Reshaping a minibinder against ribosomal protein uL13

The target is uL13, a protein of the large ribosomal subunit, here from bacterial candidate phyla. The binding site is mostly helical and combines a methionine-rich surface with aromatic and positively charged side chains.

Target sequence: MKLIQKTTHPHLADTKKEEKWYLIDAEGKVLGQIATRLATVLRGKHKPNWHPSVNSGDHVVVINAEKVVLTGAKELKKEYIHHTGFPGAVRRKTPEKMRAEHPERMIEMAVSGMVPHNRLRKFVLAKLHVYAGEAHPHGSQTLSPLSLK

Starting binder, 93 residues: GRSIYDIAFDLYLDFMDTLDETGDPEKVVEEFAEKARREAGGDPEAYLELLYLNIEMLFELAVIKEEYGDYEMARLLEESIELLIEVVEEAEQ

Computed backbone of the complex, before any changes:
Amino acid sequence: MKLIQKTTHPHLADTKKEEKWYLIDAEGKVLGQIATRLATVLRGKHKPNWHPSVNSGDHVVVINAEKVVLTGAKELKKEYIHHTGFPGAVRRKTPEKMRAEHPERMIEMAVSGMVPHNRLRKFVLAKLHVYAGEAHPHGSQTLSPLSLK
Amino acid sequence: GRSIYDIAFDLYLDFMDTLDETGDPEKVVEEFAEKARREAGGDPEAYLELLYLNIEMLFELAVIKEEYGDYEMARLLEESIELLIEVVEEAEQ
Repeated sequence: MKLIQKTTHPHLADTKKEEKWYLIDAEGKVLGQIATRLATVLRGKHKPNWHPSVNSGDHVVVINAEKVVLTGAKELKKEYIHHTGFPGAVRRKTPEKMRAEHPERMIEMAVSGMVPHNRLRKFVLAKLHVYAGEAHPHGSQTLSPLSLK
Repeated sequence: GRSIYDIAFDLYLDFMDTLDETGDPEKVVEEFAEKARREAGGDPEAYLELLYLNIEMLFELAVIKEEYGDYEMARLLEESIELLIEVVEEAEQ
């Protein structure tokens, strides 16, 4: 069976010239909703000429990652409360501590779980730029607002 | 050196790659536990923290996968969580 890779691909240089930059403020946003939206944009699925074999995604700058909402799997976790090991996770406040100390990693982990695990993943994730507070180094870029919808 | 969150991120990526490739939660959890124990360097609190960090991210991802219709991966993630909790229980004894 032939692979679809023989179809038209944008040249790498052309994709870099066409790469857009978006900004999203994570404050008050639910982690899973952000991760899903980021994965779509980073993969380029928002574009009409998207192809799964081509790295055509855009850059996203995420600010205020330290203020992201952790929904947790509250209803799902109730199924595990009888295990002695699960109360240890609650006692440690692991997700809250991770958000306070390394919010960039929290978002990066969620996004990486939504991106296909193939040869392009590292290049897709390289377009994700996460910052704990409002400050970021991309002032020279024209940043378009990115909505969750 | 690498923080525990950096180590947890690398272990989580390996976990997800292996789970996606094999569809075998028992194998993935066994390999994760070996790697986490090695990264903890004999420190039982570091080992438990790595386990808890991975469990919490898998909970979040399982909910997301269910919401967006990836029921098979959601099931694999839940199976993995149950196995990881058993590993935590053994480690705390």

All structures and outcomes here are computed predictions, and none has been checked by experiment. Each mutant is made from, and compared with, the parent sequence, meaning the best design so far. Target residues are marked as such; all others belong to the binder, which meets the site with helices 1, 3 and 4.

Problem. I64, in helix 3, rests against target G32 and M114. What is the predicted binding consequence of I64→Y?

Solution. Decline, and a large one. No reliable bound arrangement emerges, perhaps because the rigid tyrosine ring cannot fit so close to the target helix. I64 stays.

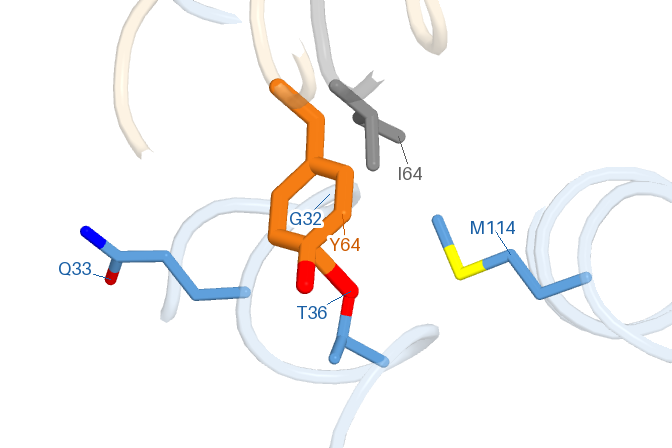
I64→Y beside target G32, Q33, T36 and M114, with the old side chain gray, the new one orange and target residues blue. The close-ups each come from a single predicted structure, whose polar contacts are dashed; the text counts only contacts that most of the models share.

Problem. In helix 3, E45 forms a salt bridge with target R92, and E60 hydrogen-bonds to target T71. What do E45→M and E60→R do to predicted affinity?

Solution. They lower it sharply, and the binder cannot be placed with confidence. Removing two acids and adding a bulky cation plausibly suits this basic target poorly, though either replacement could be responsible. Neither is kept.

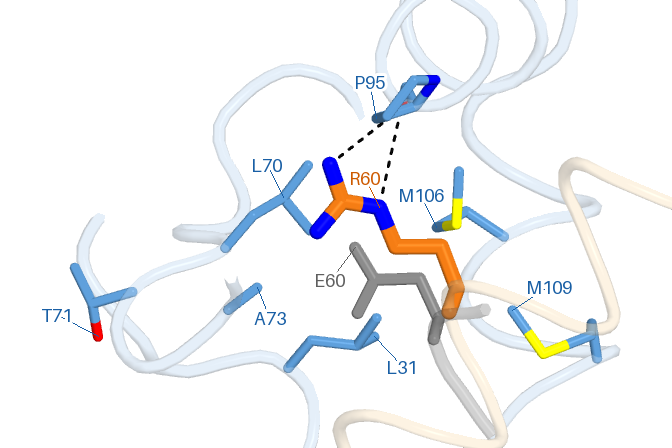
E60→R with nearby target residues including L31, T71 and A73.

Problem. E45→D shortens the acid that pairs with target R92. Would this be a step backward?

Solution. No, predicted binding stands about still. D45 makes the same salt bridge, suggesting that charge matters more than reach here. The parent sequence keeps E45.

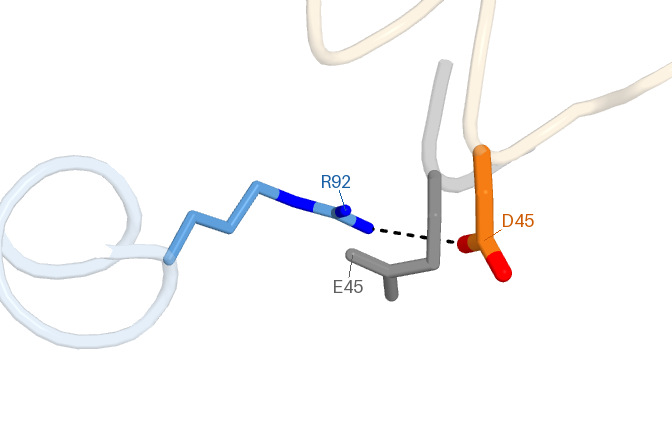
E45→D beside target R92.

Problem. Y12, in helix 1, lies against target M109 and hydrogen-bonds to its backbone. K65, in helix 3, bonds to the backbone of target G113. What word describes the predicted effect of Y12→W with K65→H?

Solution. Improvement, by a wide margin. W12 preserves the tyrosine's contacts and adds a hydrogen bond to target S112, while H65 keeps the backbone bond and also touches target M114. Elsewhere, E60 gains contact with target L31 and E49 loses a salt bridge to target R92. Both new rings seem to combine hydrogen bonding with close packing, but their contributions cannot be separated. Both enter the parent sequence.

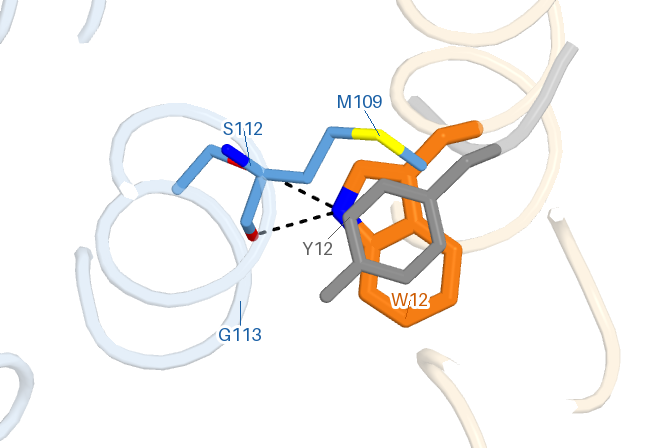
Y12→W beside target M109, S112 and G113.

Problem. D17, in helix 1, hydrogen-bonds to target H117 and pairs with target R121. Y52, in helix 3, nestles among target F86, G88, A89, R92 and T94. What do D17→E and Y52→W do to modelled affinity?

Solution. They lower it. E17 keeps the salt bridge but loses the hydrogen bond, W52 touches only target F86 and P87, and E45 parts from target R92. The larger ring may not fit the tyrosine's niche, although the longer acid could also contribute. Both are dropped.

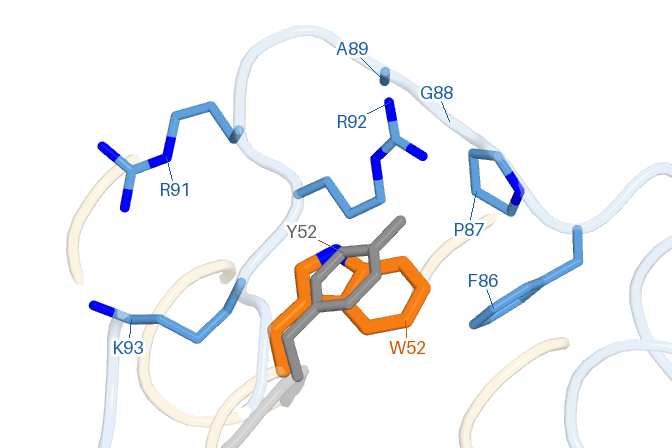
Y52→W with target residues including F86, P87, G88 and R92.

Problem. In helix 3, E56 pairs with target K77 and touches target T94 and P95, while F59 covers target L76, K77 and Y80. Would E56→D with F59→V be a step backward?

Solution. Yes, predicted binding worsens greatly. Both smaller residues keep their partners, except that D56 misses target T94. Farther away, Y5 loses contact with target E101 and R105, and E45 with target R92. Shorter side chains probably fill this region less snugly. The parent sequence stands.

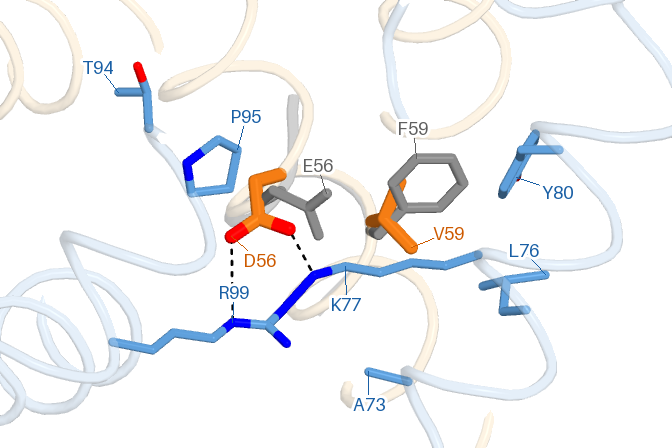
F59→V and E56→D with target residues including L76, K77, Y80 and P95.

Problem. In helix 3, M57 contacts target M109 and A110, and Y68 touches and hydrogen-bonds to target T36. Describe the predicted binding consequence of M57→I with Y68→F.

Solution. Decline. I57 no longer reaches target A110, and F68 still touches target T36 but has no hydroxyl to bond with it. Either loss may matter, and neither replacement is retained.

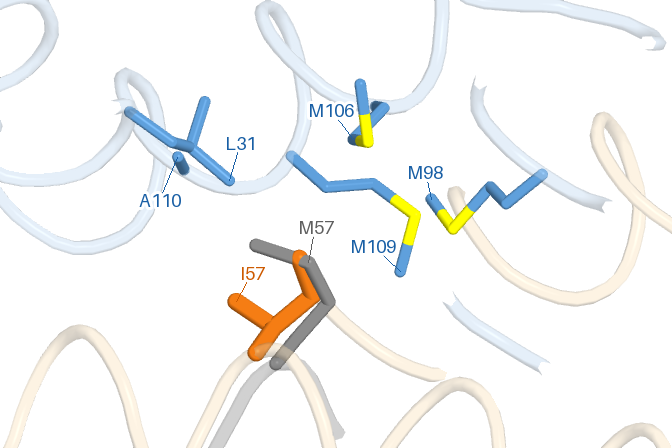
M57→I among target L31, M98, M106, M109 and A110.

Problem. I64 still sits against target G32 and M114. What does I64→M do to predicted affinity?

Solution. It raises it. M64 keeps both contacts and extends to target A35 and A110, while nearby Y68 picks up target M114. A flexible, unbranched chain apparently threads into space that the tyrosine ring could not use. M64 joins the parent sequence.

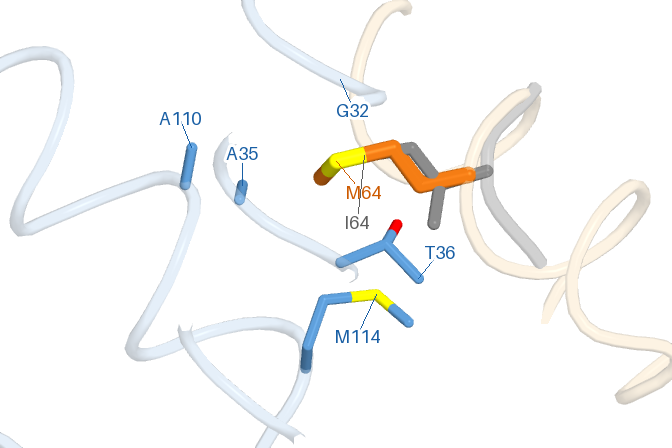
I64→M among target G32, A35, T36, A110 and M114.

Problem. E56 bridges to target K77 and lies along target T94 and P95. Would E56→M set the binder back?

Solution. Yes, computed binding is far worse. M56 touches only target P95, Y52 loses target G88 and T94, and E45 loses its salt bridge. This lone replacement suggests that the charge pair with target K77 steadies the surrounding interface in a way that a nonpolar chain cannot. E56 stays.

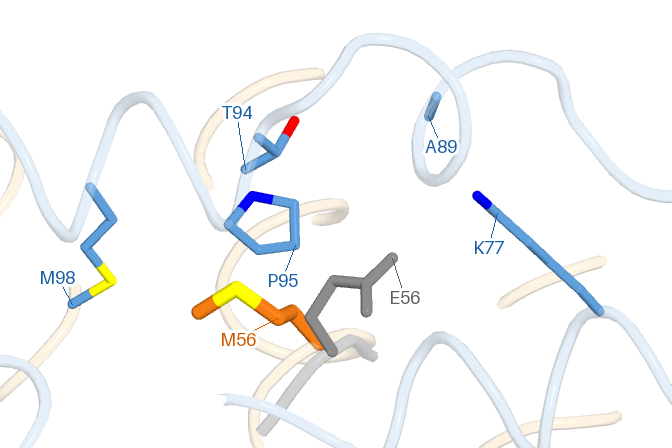
E56→M near target K77, A89, T94, P95 and M98.

Problem. M16, in helix 1, leans on target G113, while K27, in helix 2, has no lasting target contact. What verdict sums up the prediction for M16→V with K27→L?

Solution. Decline, a steep one, with no dependable model of the complex. Valine may fit poorly, or leucine may disturb the binder's own surface; the contacts do not settle it. Both are discarded.

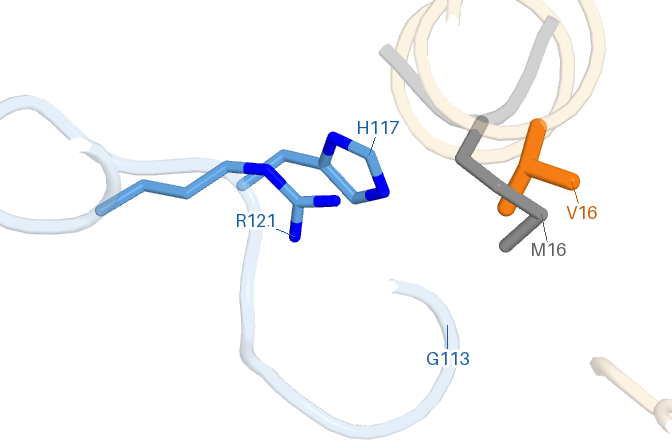
M16→V near target G113, H117 and R121.

Problem. S3, in a loop, grazes target H102. W12 lies on target M109 and hydrogen-bonds to its backbone and to target S112. What do S3→N and W12→E do to expected affinity?

Solution. They lower it greatly, leaving no convincing bound structure. The likelier cause is the exchange of a broad, hydrogen-donating ring for an acid that cannot donate to a backbone carbonyl, though that replacement is not tested alone. The parent sequence is unchanged.

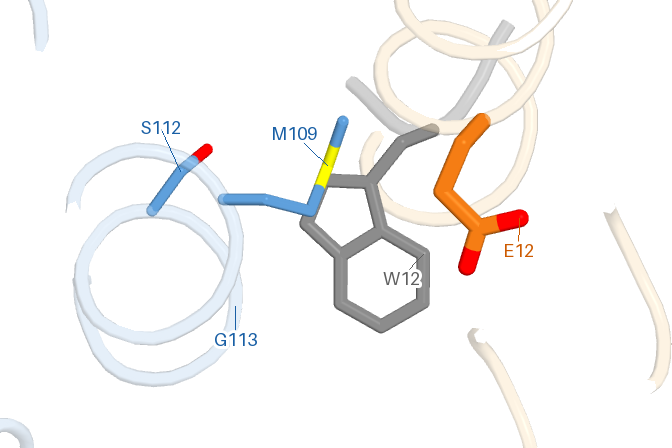
W12→E beside target M109, S112 and G113.

Problem. In helix 3, L53 touches target T94 and M98, and N54 makes no consistent target contact. Would L53→M with N54→Q be a step backward?

Solution. No, it is a predicted step forward. M53 has the same partners and Q54 still has none, but M57 now reaches target M98 and E82 hydrogen-bonds to target Y80. Methionine may let its neighbours settle, or glutamine may favor the helix. Both are carried forward.

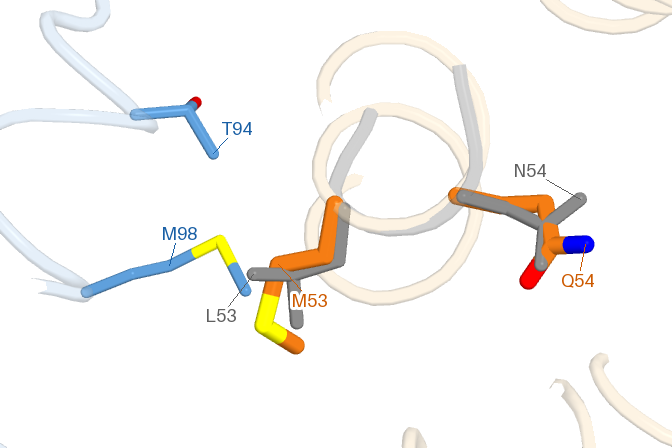
L53→M and N54→Q with target T94 and M98.

Problem. E78, in helix 4, touches target L76 and hydrogen-bonds to target Y80. What is the predicted binding consequence of E78→Y?

Solution. None, or nearly so. Y78 keeps the contact with target L76 and gives up the hydrogen bond, which suggests that this bond is dispensable. The parent sequence retains E78.

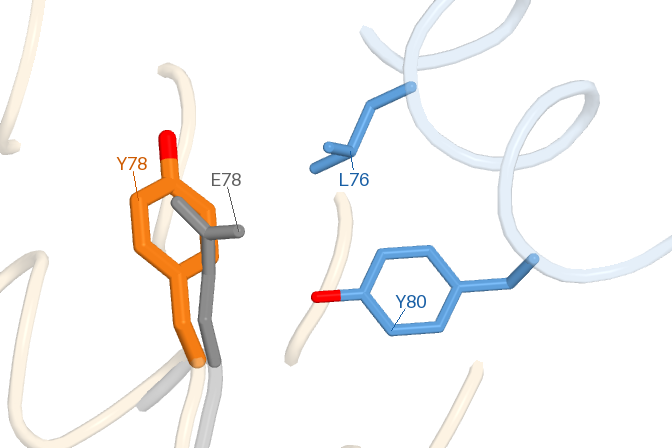
E78→Y beside target L76 and Y80.

Problem. M16 contacts target G113, and Y68 rests on target T36 and M114. What do M16→T and Y68→I do to modelled affinity?

Solution. Nothing meaningful; it holds steady. T16 hydrogen-bonds to target R121 instead, and I68 keeps only target M114. A salt bridge forms between E92 and target R91 as another breaks between D20 and target R121. Gains and losses may cancel, and neither replacement is adopted.

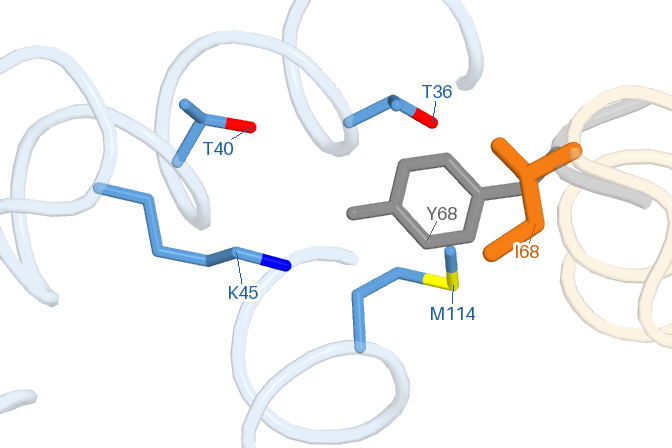
Y68→I near target T36, T40, K45 and M114.

Problem. W12 engages target M109 and S112, and E56 pairs with target K77 beside target T94 and P95. Would W12→H with E56→K be a step backward?

Solution. Yes, predicted binding falls severely, and the binder's placement becomes uncertain. K56 would probably repel target K77, and histidine offers less packing surface than tryptophan. Both are rejected.

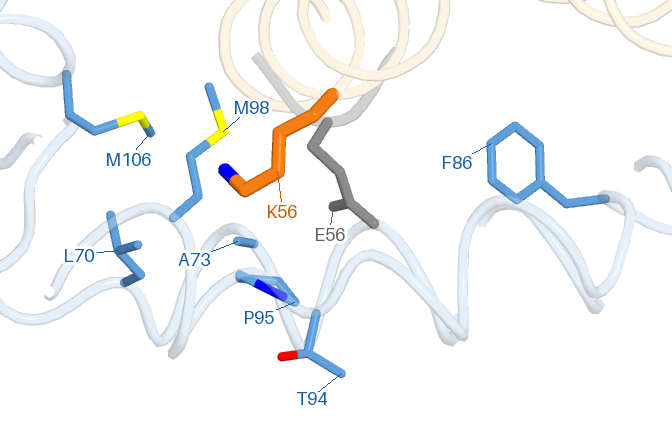
E56→K with target residues including F86, T94, P95 and M98.

Problem. D6, in helix 1, pairs with target R105, and M57 sits among target M98, M106, M109 and A110. Give a verdict on the predicted effect of D6→E with M57→E.

Solution. Decline, and a severe one, with no trustworthy complex. Position 6 keeps its charge, so burying an acid among methionines is the more plausible cause, though this mutant cannot prove it. The parent sequence stands.

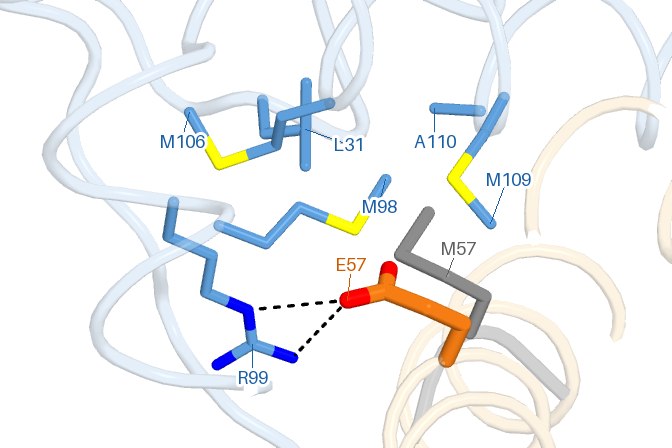
M57→E with target residues including M98, M106, M109 and A110.

Problem. S3 brushes target H102, and V63, in helix 3, touches target A73 and L76. What do S3→Y and V63→A do to predicted affinity?

Solution. They leave it about level. Y3 finds no stable partner, A63 retains only target A73, and E92 gains a salt bridge to target R91. Neither original side chain appears essential, but neither replacement is kept.

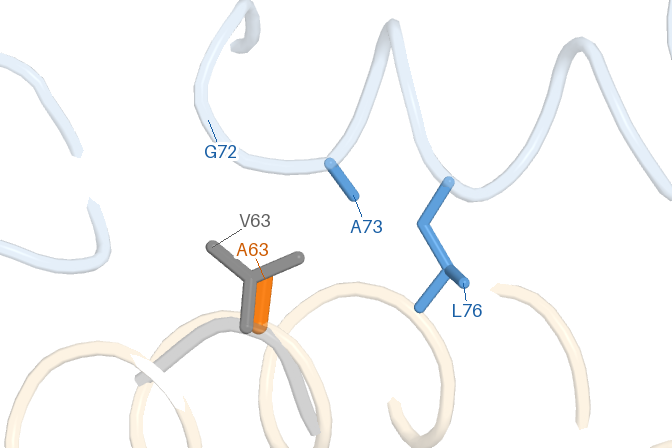
V63→A beside target G72, A73 and L76.

The best design overall carries Y12→W, L53→M, N54→Q, I64→M and K65→H. It is predicted to bind far better than the starting binder, and its interface is modelled with confidence.

Final sequence: GRSIYDIAFDLWLDFMDTLDETGDPEKVVEEFAEKARREAGGDPEAYLELLYMQIEMLFELAVMHEEYGDYEMARLLEESIELLIEVVEEAEQ

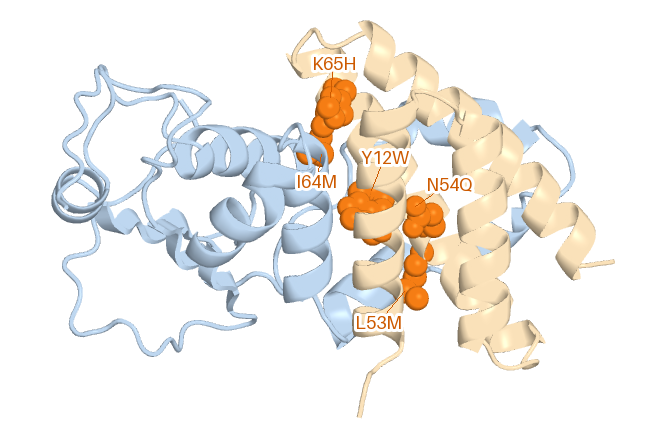
The final complex, with the target pale blue, the binder pale orange and side chains that differ from the start as orange spheres.

Against this target, the predictions favor flexible nonpolar side chains along helix 3. M53 and M57 meet the patch around target M98, and M64 reaches between target G32, A35, A110 and M114. They also favor hydrogen-bonding rings, W12 and H65, beside target M109 to M114. Of the retained replacements, only M64 shows its benefit alone; the others arrive in pairs.

Around that core, the models favor acids facing the target's basic residues, most clearly glutamate at 56 opposite target K77, while either acid serves at 45. The aromatic Y52 and F59, near target F86 and Y80, seem worth preserving, although the evidence comes from double mutants. Positions 3, 63 and 78 look more forgiving, and results at 16 and 68 are mixed.

The predictions argue against tyrosine at 64 and against losing the acid at 56. Less directly, they warn against a charge at 57, arginine at 60, and a smaller or acidic residue in place of W12.